Designing a helical minibinder against an Actinomycetota DUF3558 protein

A surface that mixes greasy and polar groups poses a chemical problem: a binder has to cover the hydrophobic patches while giving new hydrogen-bond partners to the polar groups it cuts off from water. The target here, a DUF3558 domain-containing protein from Actinomycetota, offered such a surface, with valine and leucine beside histidine, asparagine and arginine on its strands, and charged loops nearby.

The target sequence, possibly one domain of the protein, was: MTRVWALVAVAIALAGCGANDSVNASAQIRCPAKALAGWQRLANRVQAPVFCPAWIPDPLDGVIGSQWNNIDEVSRDRSYLMSWVWQETGPGAAGGEKHVNLRGYPGRTRIPKCVNADSKQRSLVPCFSDPRGTIRAAGLTATVFNVNQDADQWHVLYAWRYRGSLYTVSEHVAPPFGYSKVRQNLDRMLRNLVVVRPTRQ

The starting design, an 83-residue minibinder, was: EDEEEQIDVYNKLESNISALAKFFKKLSKKSGSKAVKKVARQMKMMKRFMDHNGGFMSLGEIEQMKGHLYRVLRKFVKEEEKE

This is the structural model for those sequences.
Amino acid sequence: MTRVWALVAVAIALAGCGANDSVNASAQIRCPAKALAGWQRLANRVQAPVFCPAWIPDPLDGVIGSQWNNIDEVSRDRSYLMSWVWQETGPGAAGGEKHVNLRGYPGRTRIPKCVNADSKQRSLVPCFSDPRGTIRAAGLTATVFNVNQDADQWHVLYAWRYRGSLYTVSEHVAPPFGYSKVRQNLDRMLRNLVVVRPTRQ
Amino acid sequence: EDEEEQIDVYNKLESNISALAKFFKKLSKKSGSKAVKKVARQMKMMKRFMDHNGGFMSLGEIEQMKGHLYRVLRKFVKEEEKE
């Protein structure tokens, strides 16, 4: 009995060399050609899978800010931040810029520490610690966090683990995008992430 | 230890970005240089990021932001010399 099941499992494994993969659906979604070389260099440098976004939310004013990450200059611990910024225009937008941030922490799954910038006494706290549920998309399971200790810094953050590394995507909650729209954007980003693997593993 | 280092580097980065954003904003009003206008925009964006995301920066992210600041300034100096 076990042997018959083992043979079926082997056949399924061979026939489904992407069967774990909602990655088969992800393989139809491609990292944009303009971005692929950069994401491939990042994957090779950090020696871990990275998630290239095939879709990013449209900007409010049509201005796409520069990413300040130099993919070739990751941190000492191999962590990285990629940020897309929209500059809002008009009187109501003067107080904020929309940010979508993608982060990776290669080889680590613990939530990193951050400076509590809004306290009188600066201290370290977990960068996110208020879980609000989970979402499943494209073979990933993400925990949803509200990062809302200071009203002007409210972000929704999705965190997931993949092959021994921690990853996040987050978006700033600010007018005109409320919580619901930010959740829709992050859900769509999560569904449209494309794994880029190191070429020399 | 590592906690004090992270707080110190964050505080210095925050102060430097704030001062540079103010400086280049003023300079961009007096100068017609494309390089000055570009760096003023880049510094404004970094300042806004710090204001809205600074509490979410690990030590690695602080170091990346510091590195980005230096790259922006280095490129500005090179571009200003060509203008």

All structures and all changes in binding described here were computed, and none was checked by experiment. Each variant was built from and compared with the working design, meaning the best design up to that point.

Mutating binder Glu14 to Ala and Phe56 to Ala had an unfavorable predicted effect on binding. On helix 1, position 14 lost its salt bridge to target Arg122. On helix 2, Phe56 had rested on target Val147 and His155 and hydrogen-bonded through its backbone to Arg103, whereas Ala56 met only Cys114. Either loss could have been responsible.

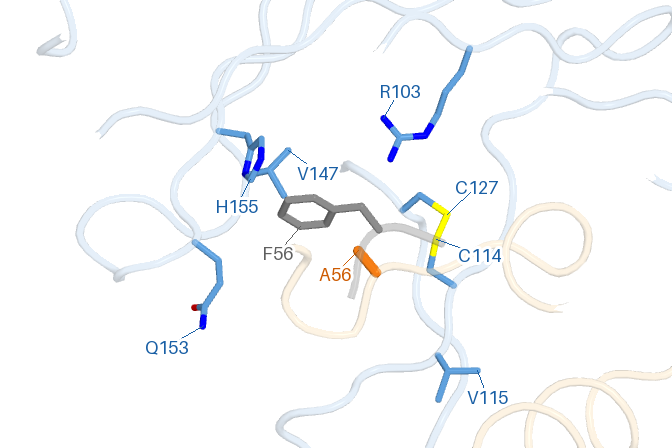
Phe56 to Ala, with the old side chain gray, the new one orange, and target residues including Arg103, Val147 and His155 blue. In every panel, a dashed line is a polar contact in that particular model; a bond that most other predictions lack is treated as absent in the text.

The variant with Met45 to Leu and Gly60 to Gln performed on par with the working design in the prediction, and was not kept. The branched leucine lay against target Ile64 instead of Gly65 and Val85. Gln60 engaged target Ser75 and Asp77, which glycine had only grazed, but binder Glu5 lost its salt bridge to target Arg76. The gains and losses may have cancelled.

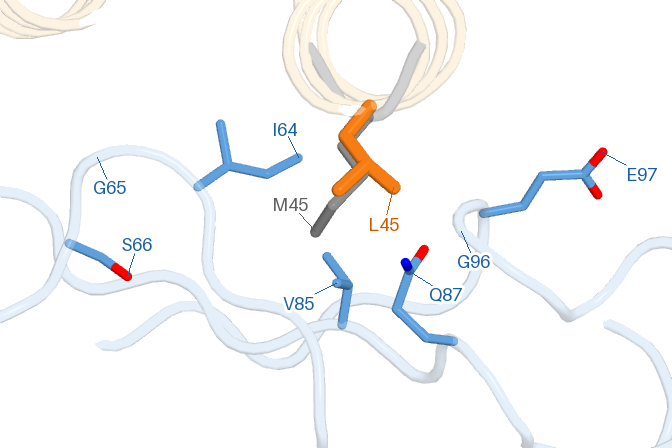
Met45 to Leu, near target Ile64, Gly65 and Val85.

The modeled complex suggested that Glu61 to Asp with Arg71 to Glu, both on helix 3, loosened binding. The shorter Asp61 kept the salt bridge to target Arg103 but no longer packed against that residue or Leu81. Reversing the charge at position 71 removed a salt bridge to target Glu73, which would be expected to repel another acid.

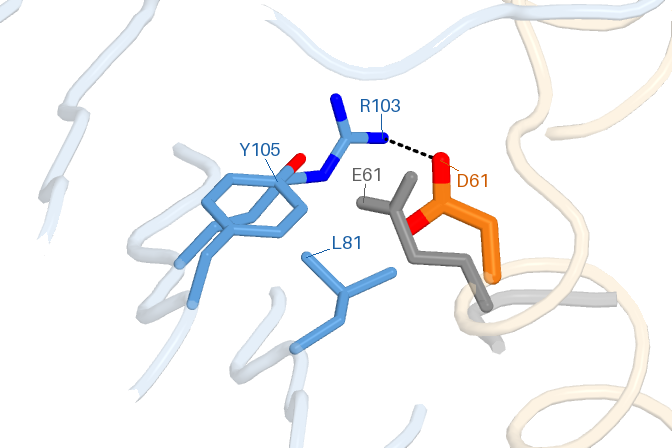
Glu61 to Asp, beside target Leu81, Arg103 and Tyr105.

Following Glu61 to Ala and Ile62 to Arg, the binder was expected to bind far less tightly. It could not be placed reliably on the target, so the new contacts were unknown. Alanine could not have kept the salt bridge to target Arg103, and replacing an isoleucine that hardly met the target may have disturbed the binder's own packing.

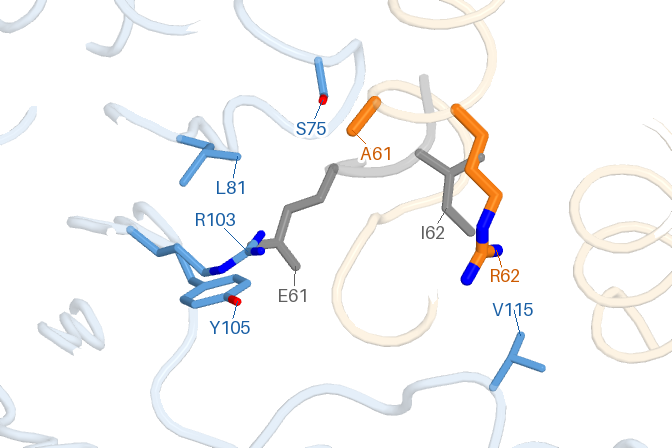
Glu61 to Ala and Ile62 to Arg, with target Leu81, Arg103 and Val115.

The computed effect of Phe49 to Ile with Gln64 to Asn was unfavorable. Phe49 had touched target Trp68, Leu81 and His99, and isoleucine retained only Trp68. Gln64 had lain against target Tyr80 and hydrogen-bonded to the Leu81 backbone, while asparagine turned to Ser75. Both replacements seemed too short to reach those strand residues.

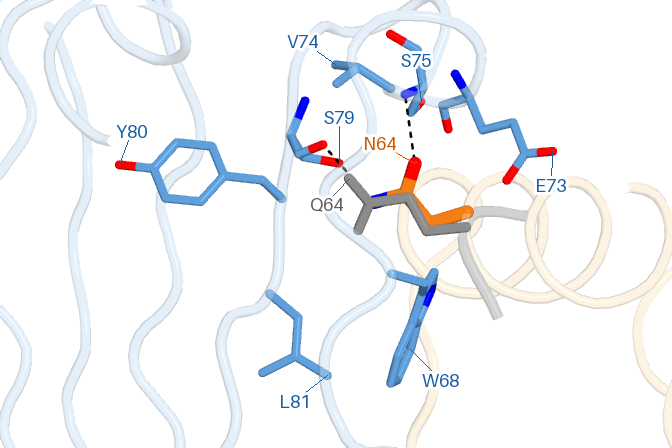
Gln64 to Asn, among target Ser75, Tyr80 and Leu81.

Against the target, the variant with Arg41 to Ala and Arg48 to Lys was predicted to do about as well as the working design, which stayed unchanged. Arg41 had made little contact to begin with. Arg48 had hydrogen-bonded to the backbone of target Ala94 and touched Glu97, while lysine settled against Gly96, suggesting that this loop could accommodate either long, basic side chain.

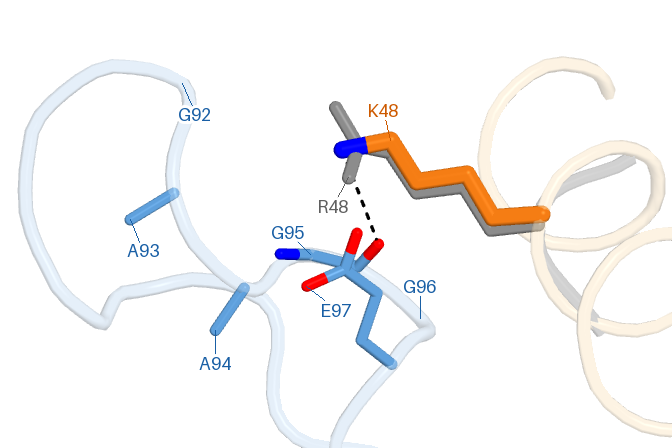
Arg48 to Lys, along the target loop from Gly92 to Glu97.

Modeling indicated that Phe49 to Tyr with His52 to Ser weakened binding. Tyr49 gained a hydrogen bond to target Arg103. However, the small Ser52 touched Gln153 in place of the histidine's contacts with target His172 and the Asp152 backbone, and neighboring binder Asn53 lost its hydrogen bonds to target His99 and Asn101. The damage to this polar network may have outweighed the new bond.

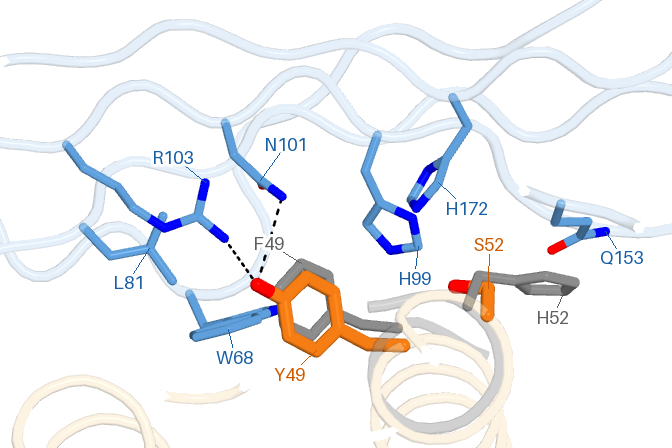
Phe49 to Tyr and His52 to Ser, with target His99, Arg103, Gln153 and His172.

After Glu3 to Arg and His68 to Tyr, the binder was expected to hold the target about as tightly as before, and neither mutation was retained. Position 3 touched target Leu124 with either charge, so charge seemed unimportant there. Binder His68 had leaned on target Trp68, whereas the tyrosine only brushed the surface, at no evident net cost.

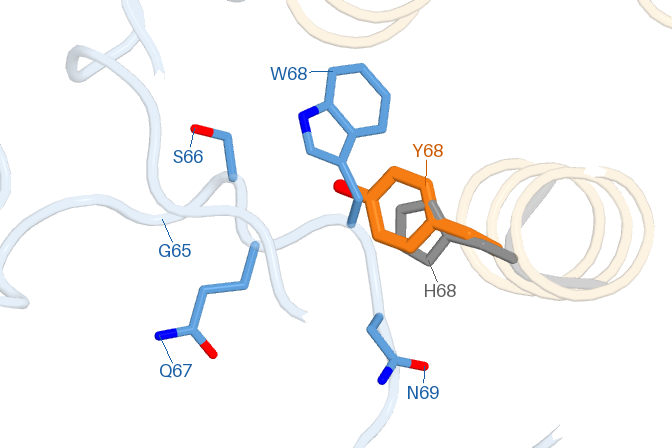
Binder His68 to Tyr, near target Gly65, Gln67 and Trp68.

For Gln64 to Tyr with His68 to Glu, the predicted effect on binding was unfavorable. Glu68 still touched target Trp68, but the bulky Tyr64 left Tyr80 and Leu81 for Trp68 and Asn70. Binder residues 56 and 57 gained backbone hydrogen bonds to target Val115, while residues 51 to 53 lost bonds to Gln153, Asp152 and His99. The binder may have shifted to fit the ring.

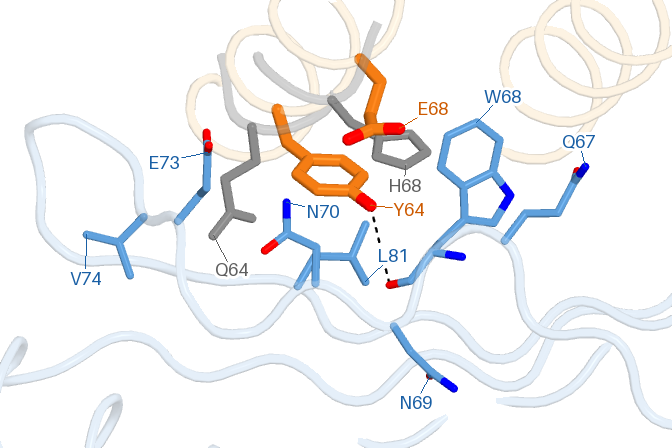
Gln64 to Tyr and His68 to Glu, with target Trp68, Asn70 and Leu81.

The variant with Tyr10 to Leu and Asn53 to Ser performed far worse than the working design in the prediction, and yielded no trustworthy complex. Tyr10 had covered target Val115 and Ala117, and Asn53 had hydrogen-bonded to target His99, Asn101 and His155. An amide both donates and accepts hydrogen bonds, and the shorter serine probably could not span those partners, although losing the aromatic ring may also have mattered.

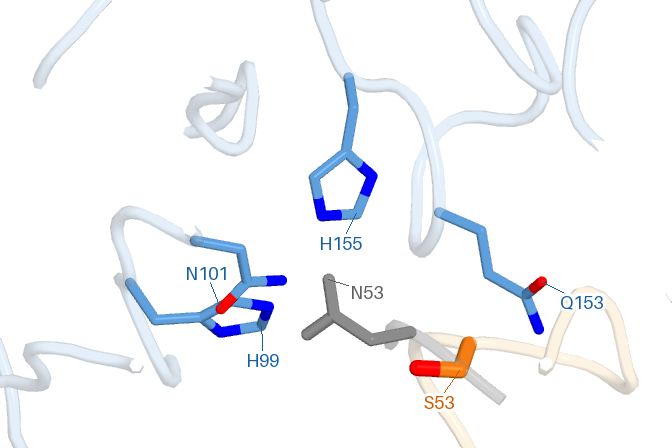
Asn53 to Ser, facing target His99, Asn101 and His155.

The modeled complex suggested that Phe56 to Thr with Met57 to Leu tightened binding, and this variant became the working design. Thr56 gave up the ring's packing but kept the backbone hydrogen bond to target Arg103 and added one from its hydroxyl, something the earlier alanine could not offer. Leu57, like the methionine, only skimmed the target. The new bond was a plausible cause, though the two mutations were not tested separately.

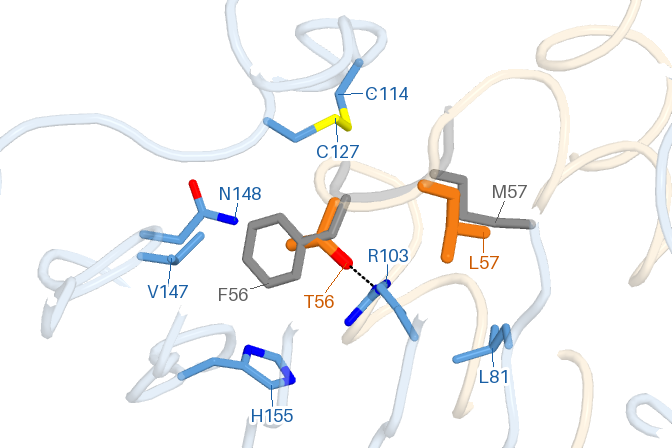
Phe56 to Thr and Met57 to Leu, with target Arg103, Cys114, Val147 and His155.

Following Asp51 to Thr and Asn53 to Leu, the binder was predicted to bind much less tightly. Position 51 lost its backbone hydrogen bond to target Gln153. Leu53 sat against target His99 and His155 but could not replace the asparagine's bonds to Asn101 and His155. Leucine resembles asparagine in shape, so it may have covered these polar groups while leaving them without partners.

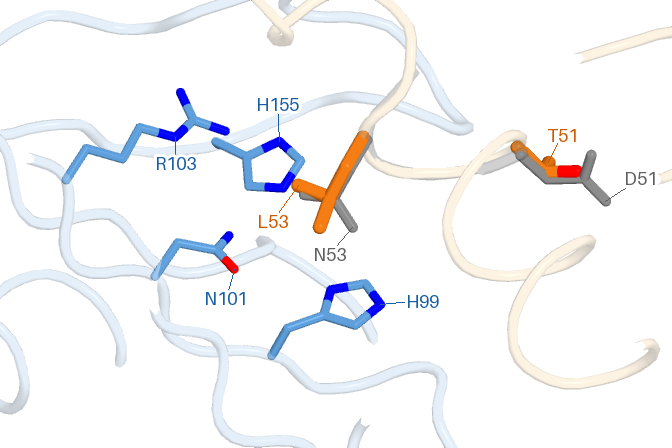
Asn53 to Leu and Asp51 to Thr, with target His99, Asn101 and His155.

The computed effect of Phe49 to Tyr with Gln64 to Leu was favorable, and both mutations were carried forward. Tyr49 packed against target Trp68, Ser83 and His99 and hydrogen-bonded to Ser83 and Asn101. Leu64 exchanged the glutamine's hydrogen bonds for packing across target Glu73, Val74, Ser75 and Tyr80. The same tyrosine had appeared in a poorer variant alongside His52 to Ser, on an earlier working design, a reminder that a losing pair did not rule out each of its members.

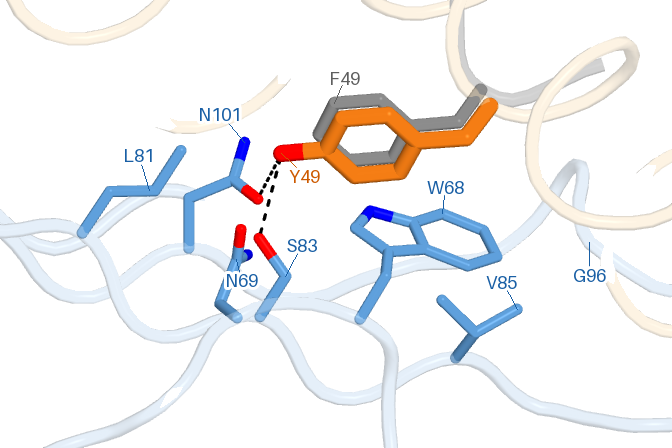
Phe49 to Tyr, among target Trp68, Ser83 and Asn101.

The variant with Ser18 to Lys and Met65 to Val was predicted to outperform the working design, and replaced it. The contacts did not explain why. Position 18 had no lasting contact before or after, Val65 gave up the methionine's packing on target Trp68, and binder Tyr49 lost its bond to target Asn101. An effect on the binder's own structure or charge was possible.

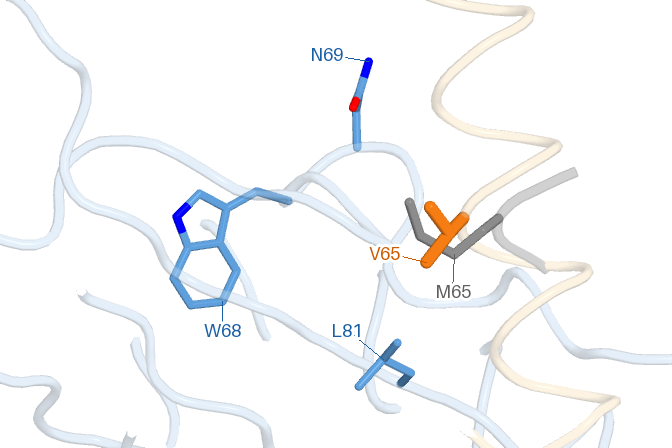
Met65 to Val, near target Trp68, Asn69 and Leu81.

Modeling suggested that Tyr49 to Lys with Ser58 to Gln greatly loosened binding, and no dependable bound arrangement emerged. Tyr49 had nestled among target Ile64, Ser83, Val85 and His99, hydrogen-bonding to Ser83, and a charged, flexible lysine probably suited that partly hydrophobic patch poorly. Ser58 had touched target Pro112, where glutamine might have been crowded.

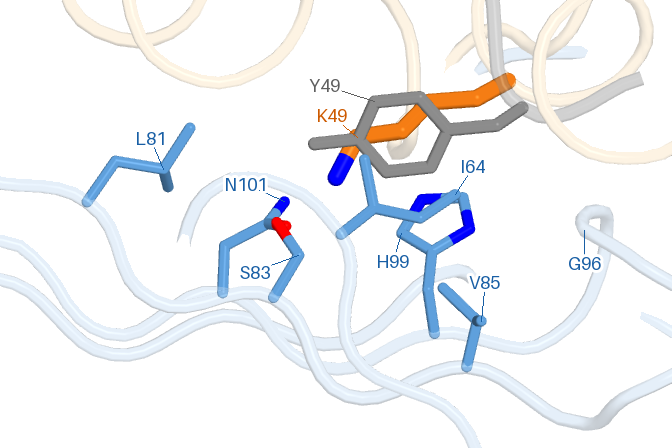
Tyr49 to Lys, laid onto the earlier design's pose, with target Ile64, Ser83, Val85 and His99.

After Asp51 to Tyr and Gly55 to Ile, the binder was expected to bind about as tightly as the working design, which was retained. Both original residues had made backbone hydrogen bonds to target Gln153. Tyr51 instead bonded to target Asp152, and Ile55 lay against Ala117, Asn148 and Gln153. Binder Met45 and Arg48 meanwhile lost their respective packing on target Gln87 and hydrogen bond to Gly95, perhaps offsetting the new contacts.

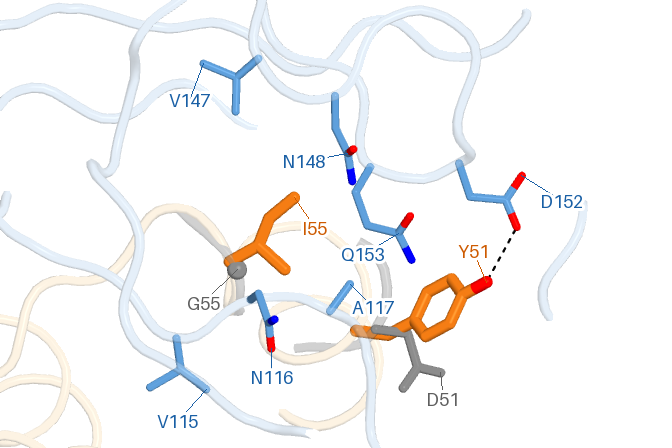
Gly55 to Ile and Asp51 to Tyr, with target Ala117, Asn148, Asp152 and Gln153.

The best design overall therefore carried Ser18 to Lys, Phe49 to Tyr, Phe56 to Thr, Met57 to Leu, Gln64 to Leu and Met65 to Val. Its predicted binding was far better than that of the starting design, and its interface was modeled with confidence.

Its sequence was: EDEEEQIDVYNKLESNIKALAKFFKKLSKKSGSKAVKKVARQMKMMKRYMDHNGGTLSLGEIELVKGHLYRVLRKFVKEEEKE

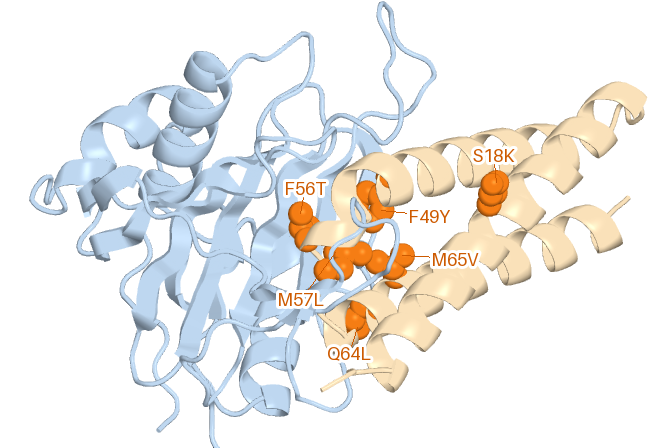
The whole final complex, with the target pale blue, the binder pale orange, and side chains that differ from the start as orange spheres.

Taken together, the predictions favored a binder that met the target's polar strand residues with hydrogen-bonding side chains. On helix 2, that meant Asn53 for target His99, Asn101 and His155, His52 against target His172, and the small hydroxyl side chain of Thr56 for target Arg103, accompanied by Leu57. Position 49 did best with an aromatic ring, finally a tyrosine that also bonded to target Ser83. On helix 3, the favored design had Glu61, long enough both to pair with target Arg103 and to pack on Leu81, and a hydrophobic Leu64 against target Val74 and Tyr80. Around these, binder Tyr10 covered target Val115 and Ala117, and salt bridges joined binder Glu14 to target Arg122, binder Glu5 and Glu63 to target Arg76, and binder Arg71 to target Glu73.

The predictions disfavored variants that put serine or leucine at binder position 53, removed the ring at 49 or 52, shortened Glu61, placed asparagine or tyrosine at 64, or broke the salt bridges at 14 or 71. They tolerated the substitutions tried at 3, 41, 45, 48, 55 and 60. Because every mutation came with a partner, each of these preferences remained an inference about the individual position.